# Shaping a minibinder against a DUF3830 protein

The target is a DUF3830 family protein from Bacillaceae, or possibly one domain of it.

Target sequence: MKRILITFENGESFPATLKEDKAPQTCEKVWEALPLCSVVRHSRWSGRDLNFAIKSNGLPKRENQTIFTSIGEVVYWRDWPLETDSKVNEVIAMYYGAEHTRSNKGDELVNVFAQIDYTHFELLETVGERIWLNGTEKIKIEKMIENE

Starting minibinder, 78 residues: MEELLRRMEEVNQQLAELYAAGDVRPDDPEIRRLYMELFRLRRAYLAESGASDDDIVLDYTFPTKNGKEVEGGFRIRR

The two are predicted to dock like this:
């Protein structure tokens, strides 16, 4: 079972389990692009939601999509109609509350591809509020190599 | 068209006032309402102007109670 570690600028880290059965292409293409460094910002248009730009190892198709998330869900989004545009922007978002999913263009379907461990939810809420008030931080995403 | 831009600025200013008050939360219903209005205005602007999605950027800033400027409002690129 593949796991990733998401680490914020002050050292807070969030282990998450990939939903490989539900979102196989998304998981594969993100996994193969790790490690990633990016800049996280608050998705102010989408409630309790943090996002950061990525470049996956390809453009995953629509998988395990939702318009509503809960705390700890990690999702993948891009401008879905631009599948043939070489400049497609890709985003991972981390939700720290129950929210309708939105891009900066309005309501959006997103691929749910990972789940943050529930034992880190209070810390995630703390970090989310920090980003809400302070703006951006550096973020790192890396593989966690685990048994089974 | 100028009316759509004026309305966008009004909504940006309403968001800024909520941030400046200092106790608004990310899931505040008024924040949600104001962003829904910005999305509506964005759609109307694109339909009237023929502009590209790239002409609308999210770099309008709001002050927070921590003395920071955060990006999240809509601005038309010039």
């Amino acid at each position: 079972m593949k796991r990733i570690l998401i680490t914020f600028e002050n050292g807070e880290s969030f282990p998450a389990t990939l939903k490989e059965d539900k979102a196989p292409q998304t998981c594969e293409k993100v996994w193969e692009a790790l490690p990633l460094c990016s800049v996280v910002r608050h998705s102010r248009w989408s409630g309790r939601d943090l996002n950061f730009a990525i470049k996956s190892n390809g453009l995953p198709k629509r998988e395990n999509q939702t318009i509503f998330t809960s705390i700890g869900e990690v999702v993948y989004w891009r401008d879905w109609p631009l599948e043939t545009d070489s400049k497609v922007n890709e985003v991972i978002a981390m939700y720290y509350g129950a929210e309708h999913t939105r891009s900066n263009k309005g309501d959006e379907l997103v691929n749910v591809f990972a789940q943050i461990d529930y034992t880190h939810f209070e810390l995630l809420e703390t970090v989310g509020e920090r980003i809400w008030l302070n703006g951006t931080e550096k973020i790192k995403i890396e593989k966690m190599i685990e048994n089974e | 068209m100028e009316e759509l831009l004026r309305r966008m600025e009004e909504v940006n200013q309403q968001l800024a006032e909520l941030y400046a008050a200092g106790d608004v939360r990310p899931d505040d219903p008024e924040i949600r309402r104001l962003y829904m209005e910005l999305f509506r205005l964005r759609r109307a602007y694109l339909a009237e102007s023929g502009a590209s999605d790239d002409d609308i950027v999210l770099d309008y800033t709001f002050p927070t109670k921590n003395g920071k400027e955060v990006e999240g409002g809509f601005r038309i690129r010039r």

The site consists mostly of loops. On the target, Arg44, Trp45 and Arg48 form one stretch, Arg102 to Gly106 form another, and a helix supplies Trp132, Leu133 and Asn134. Every structure here, and every gain or loss in binding, is a computational estimate rather than a measurement.

Each variant mutates the binder and is compared with the current lead, initially the starting design. Mutations come in pairs, so their individual effects can only be inferred.

## Variant 1

Tyr19 to Glu is paired with Phe39 to Met. Tyr19, in the first helix, hydrogen-bonds to target Arg44 and rests against it and Trp132. Phe39, in the second helix, covers target Trp45, Arg102 and Asn104 to Gly106. Following these mutations, the complex is predicted to be far less stable.

Glu19 forms a salt bridge with Arg44 but leaves Trp132, while Met39 loses Lys105 and Gly106. The new charge pair apparently cannot replace the aromatic packing.

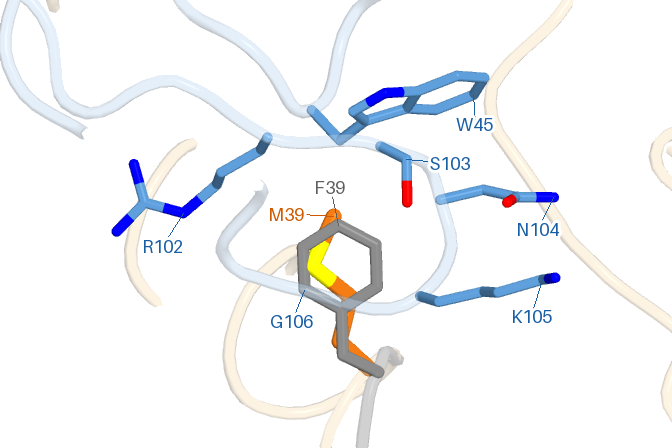
Phe39 to Met near target Trp45 and Arg102 to Gly106, with the old side chain gray, the new one orange and target residues blue. Dashes in these pictures mark polar contacts in a single prediction; the description keeps to bonds found in a majority of the models.

## Variant 2

Leu58 to Gln and Glu71 to Phe alter both strands. Leu58 lies against target Trp45 and Asn104, and the Glu71 backbone hydrogen-bonds to target Arg44. The resulting complex is likely much looser than with the current lead.

Gln58 finds no lasting partner, and Phe71 only grazes Arg44. A polar amide may suit the tryptophan surface less well than leucine does.

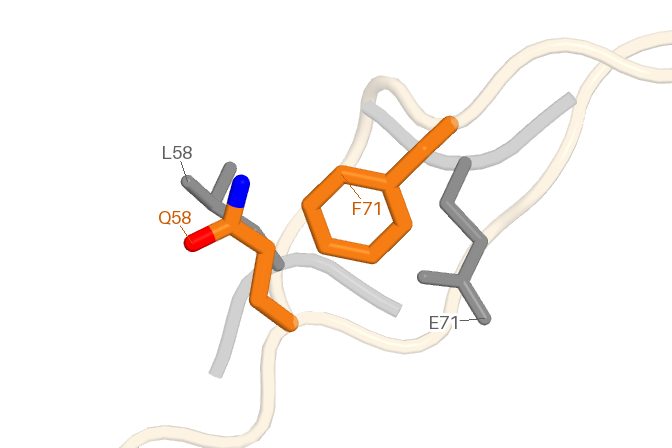
Leu58 to Gln and Glu71 to Phe, with the old binder superimposed on the new pose.

## Variant 3

Ile31 to Leu changes a helical residue that just reaches target Arg44, while Phe39 to Gln replaces the ring beside target Trp45 and the Arg102 loop. Predicted binding after these mutations is much weaker.

Leu31 meets target Trp132. Gln39 hydrogen-bonds to the target's Ser103 backbone but keeps only Asn104 as a packing partner, and binder Tyr19 loses Arg44. The lost contacts probably outweigh the new ones.

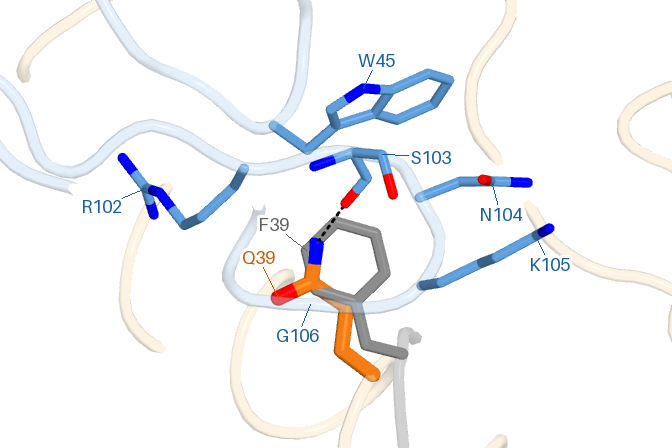
Phe39 to Gln beside target Trp45 and Arg102 to Gly106.

## Variant 4

Val24 to Asp accompanies Thr64 to Tyr. The Val24 backbone, in a loop, hydrogen-bonds to target Trp132. Thr64, in the first strand, touches target Leu133 and bonds to its backbone. As modelled, this binder underperforms the current lead.

Asp24 bonds to and touches Trp132, but Tyr64 contacts Leu133 without the hydrogen bond. Binder Tyr19 also loses its Arg44 bond and Trp132 contact, suggesting that the pair disturbs the fit around the target helix.

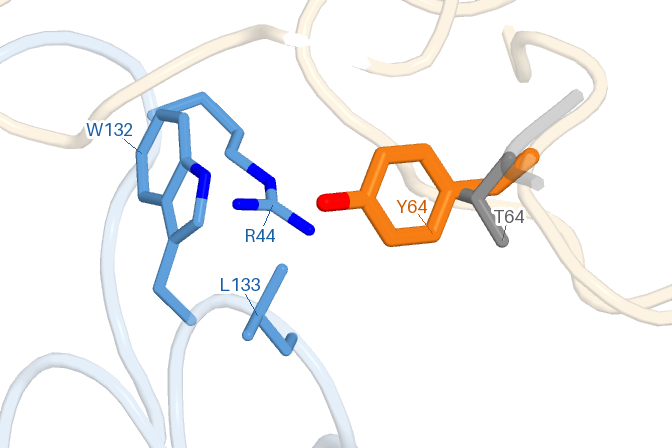
Thr64 to Tyr near target Arg44, Trp132 and Leu133, with the old binder overlaid on the new pose.

## Variant 5

Arg25 to Phe and Pro26 to Ala change loop neighbors. Arg25 skims target Glu129 and Trp132, while Pro26 sits against target His42, Arg48 and Trp132. With both applied, the hold on the target is expected to weaken.

Phe25 spreads over target Glu129, Trp132 and Leu133, and Ala26 trades His42 for Gly47. Losing proline's rigidity may loosen the loop. Binder Asp53 also loses its salt bridge to target Lys105.

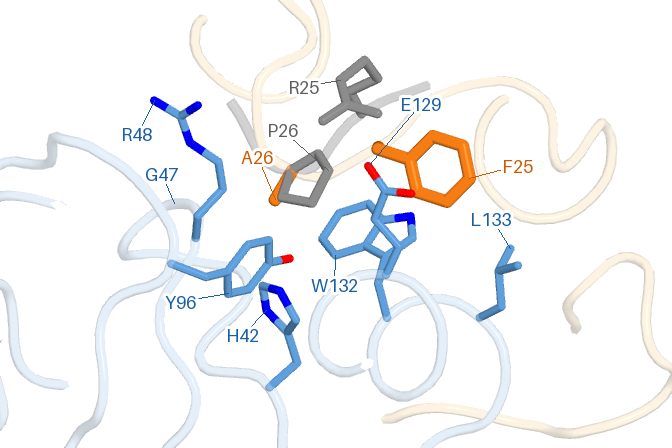
Arg25 to Phe and Pro26 to Ala among target residues including His42, Arg48, Glu129 and Trp132.

## Variant 6

Arg25 to Ile, at the fringe of target Glu129 and Trp132, joins Phe39 to Gln, beside target Trp45 and the Arg102 loop. If tested, this variant is expected to come out behind the current lead.

Ile25 only brushes Trp132. Gln39 again bonds to the target's Ser103 backbone and packs against Asn104 alone. The repetition suggests that this bond is a poor exchange for a ring's broad surface.

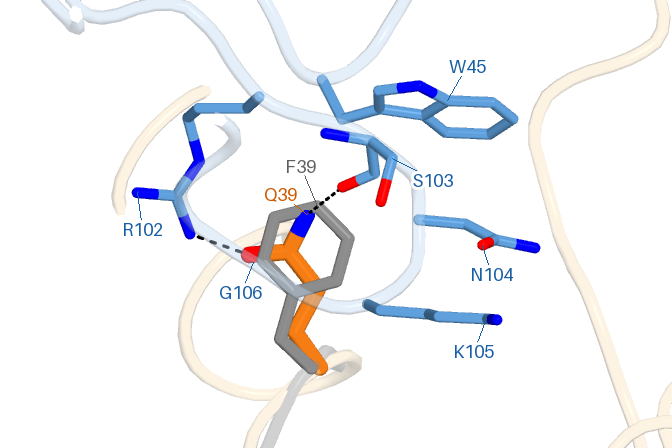
Phe39 to Gln with target Trp45 and Arg102 to Gly106.

## Variant 7

Asp27 to Glu lengthens a loop residue that forms a salt bridge with target Arg48. Phe39 to Tyr adds a hydroxyl to the ring beside target Trp45 and the Arg102 loop. Following these mutations, the complex is predicted to be more stable, and both pass into the current lead.

Glu27 touches Arg48 without the salt bridge, Tyr39 rests on just Lys105 and Gly106 of the target, and binder Pro26 gains target Gly47. These contacts do not readily explain the improvement.

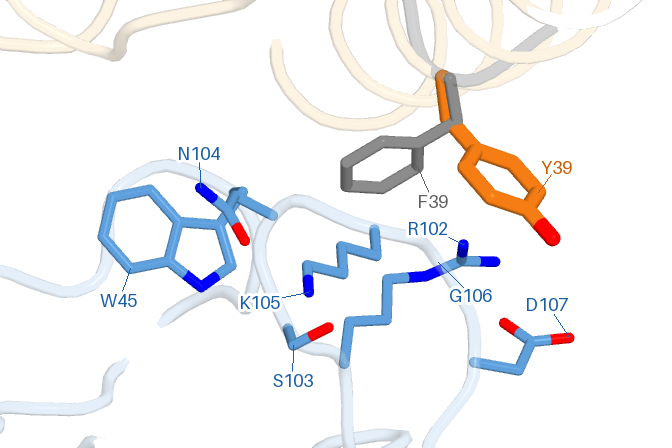
Phe39 to Tyr near target Trp45 and Arg102 to Asp107.

## Variant 8

Arg25 to Tyr and Ile31 to Val alter residues with glancing contacts: both graze target Trp132, with Arg25 also near Glu129 and Ile31 near Arg44. The resulting complex is likely far looser than with the current lead.

The binder cannot be placed reliably, so contacts offer no explanation. Residues that scarcely touch the target may still support the binder's shape.

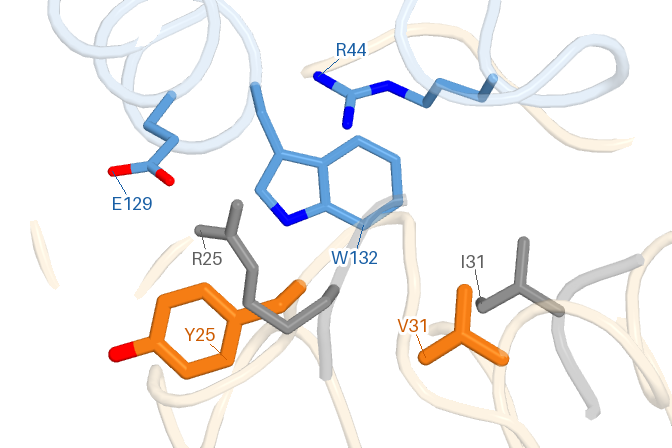
Arg25 to Tyr and Ile31 to Val with target Arg44, Glu129 and Trp132.

## Variant 9

Tyr39 to Phe removes the hydroxyl from the ring on target Lys105 and Gly106. Leu58 to Trp enlarges the side chain on target Trp45 and Asn104. Computed binding after these mutations is weaker.

Phe39 now meets Trp45 and Asn104, while Trp58 makes no sustained contact. Since glutamine also disengaged at position 58, that position may need both moderate size and a nonpolar surface.

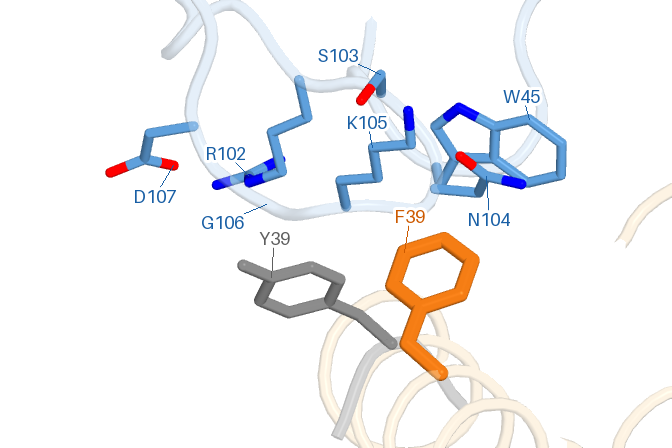
Tyr39 to Phe beside target Trp45 and Arg102 to Asp107.

## Variant 10

Tyr39 to Ile replaces the ring on target Lys105 and Gly106, and Glu71 to Ser shortens the residue whose backbone bonds to target Arg44. By prediction, this binder underperforms the current lead.

Ile39 touches target Trp45, Asn104 and Gly106, while Ser71 hardly reaches Arg44. A branched aliphatic group may fit this loop less well than a flat ring, though the serine could equally be responsible.

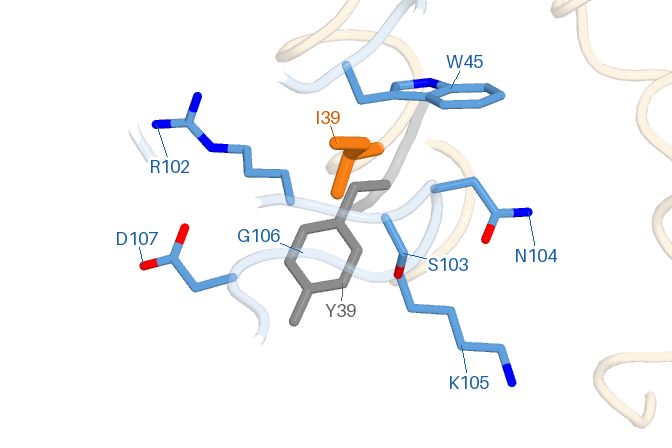
Tyr39 to Ile near target Trp45 and Arg102 to Asp107.

## Variant 11

Leu58 to Thr and Val70 to Gln put polar groups in both strands. Leu58 contacts target Trp45 and Asn104, and Val70 leans on target Arg44. With both applied, the hold on the target is expected to weaken greatly.

No dependable bound arrangement emerges. Loss of nonpolar packing is a plausible cause, but there are no reliable contacts to confirm it.

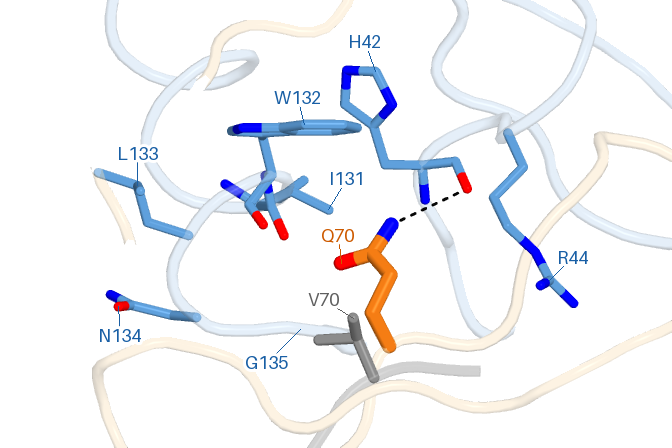
Val70 to Gln with target His42, Arg44 and Ile131 to Gly135.

## Variant 12

Pro26 to Ile comes with Glu27 to Val. Pro26 nestles among target His42, Gly47, Arg48 and Trp132, and Glu27 touches Arg48. If tested, this variant is expected to fall far behind the current lead.

Ile26 keeps all those partners except Gly47, and Val27 still touches Arg48. With this packing so similar, the cost may lie in losing proline's backbone restraint, the negative charge beside Arg48, or both.

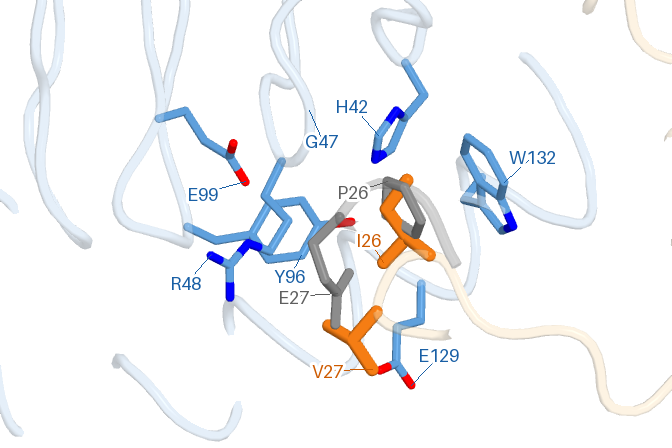
Pro26 to Ile and Glu27 to Val among target residues including His42, Gly47, Arg48 and Trp132.

## Variant 13

Met36 to Ser shortens a helical residue that grazes target Arg102. Glu71 to Thr changes the residue whose backbone bonds to target Arg44. Following these mutations, the modelled complex is less stable.

Ser36 gains a hydrogen bond to Arg102, but Thr71 and binder Tyr19 both lack their former bonds to Arg44. The local gain seems insufficient to offset that disturbance.

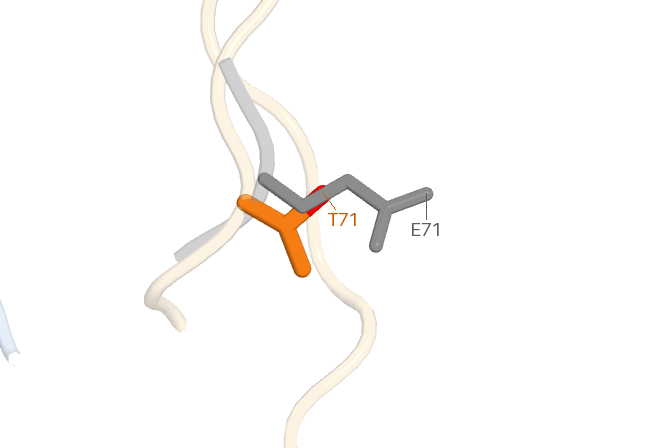
Glu71 to Thr in the binder.

## Variant 14

Val70 to Ala and Glu71 to Gln change neighbors that engage target Arg44, through packing and a backbone hydrogen bond respectively. The resulting complex is likely much looser than with the current lead.

Ala70 still touches Arg44, while Gln71 bonds to target Arg41 instead. Binder Lys65 and Asn66 both leave target Leu133, suggesting a shift in the turn between the strands.

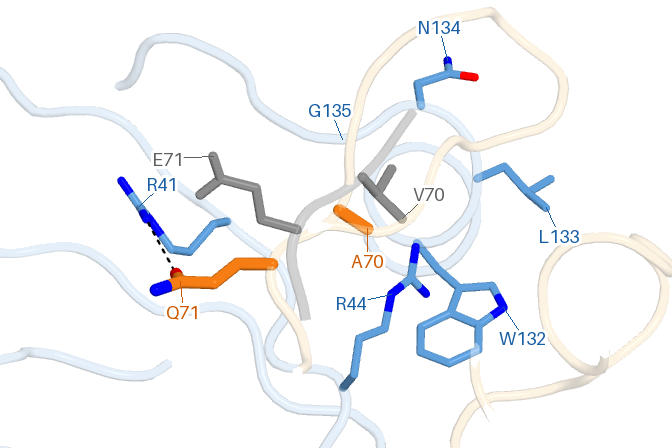
Val70 to Ala and Glu71 to Gln near target Arg41, Arg44 and Trp132 to Gly135.

## Variant 15

Glu27 to Asp shortens the acid touching target Arg48. Arg42 to Ile, in the second helix, replaces a positive side chain lying against the target's positive Lys105. Predicted binding after these mutations is stronger, and both enter the current lead.

Asp27 regains the Arg48 salt bridge, and Ile42 packs against target Asn104. Binder Tyr39 now hydrogen-bonds to target Arg102, and binder Arg43 to the Lys105 backbone. Relieved repulsion and restored charge pairing may both contribute. Binder Glu71 loses its backbone bond to target Arg44, so that bond appears dispensable here.

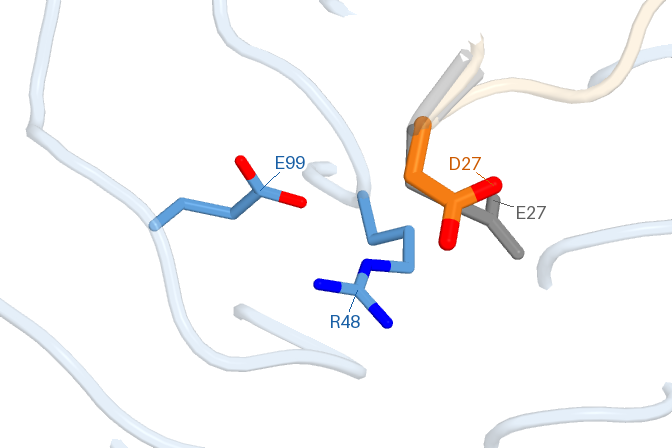
Glu27 to Asp beside target Arg48 and Glu99.

## Variant 16

Thr64 to Phe is paired with Asn66 to His. Both original residues touch target Leu133; Thr64 hydrogen-bonds to its backbone and Asn66 to target Asn134. As computed, this binder greatly underperforms the current lead.

Phe64 lies against target Trp132 and Leu133 without the hydrogen bond, and His66 disengages. As with tyrosine at position 64, added bulk seems a poor substitute for small, well-placed polar groups.

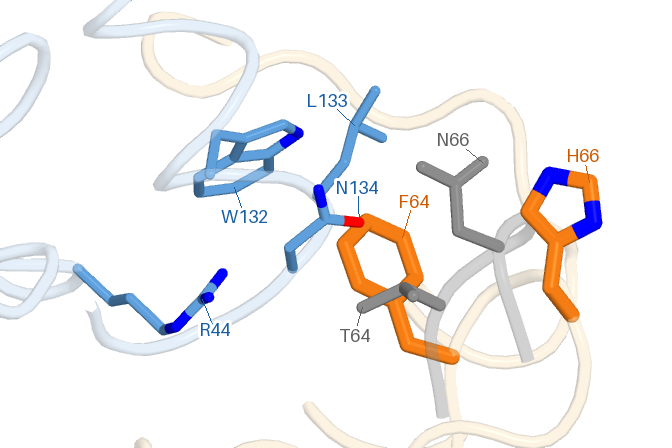
Thr64 to Phe and Asn66 to His near target Arg44 and Trp132 to Asn134.

## The resulting design

Variant 15 is the best overall, with a confidently modelled interface and stronger predicted binding than the start. Because position 27 returns to aspartate, its net mutations are Phe39 to Tyr and Arg42 to Ile.

Final sequence: MEELLRRMEEVNQQLAELYAAGDVRPDDPEIRRLYMELYRLIRAYLAESGASDDDIVLDYTFPTKNGKEVEGGFRIRR

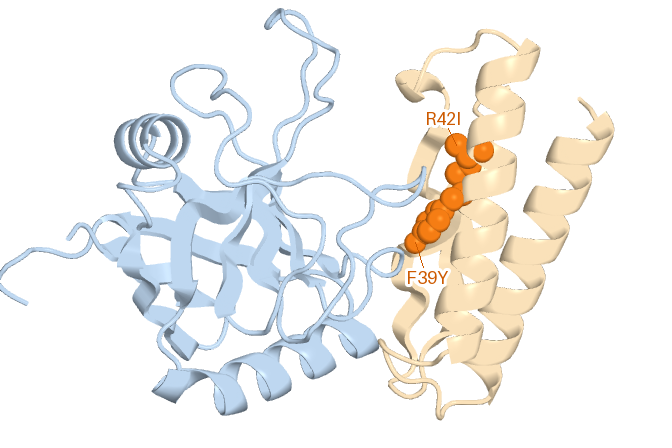
The final complex, with the target pale blue, the binder pale orange and side chains that differ from the start as orange spheres.

## What this target wants from a binder

The predictions favor aromatic rings on the binder's helices: Tyr19 against target Arg44 and Trp132, and Tyr39 across the Arg102 loop, where it also hydrogen-bonds to Arg102 and the Trp45 backbone. Binder Tyr35 covers target Arg44 and Trp45, although no variant tests it.

Around the site's positive charges, they favor acidic or neutral partners. Binder Asp27, Asp53 and Glu71 pair with target Arg48, Lys105 and Arg41 respectively, and nonpolar Ile42 takes the place of an arginine that crowded Lys105.

Elsewhere, they favor a rigid Pro26 against target Trp132, moderately sized nonpolar Leu58 and Val70 against target Trp45 and Arg44, and small polar Thr64 and Asn66 bonding to the target helix.

They argue against removing the rings at binder positions 19 and 39, replacing Pro26 or Glu71, making position 58 polar or oversized, and placing a ring at position 64. Each preference rests on paired mutations, and a new contact is best weighed against what the rest of the interface loses.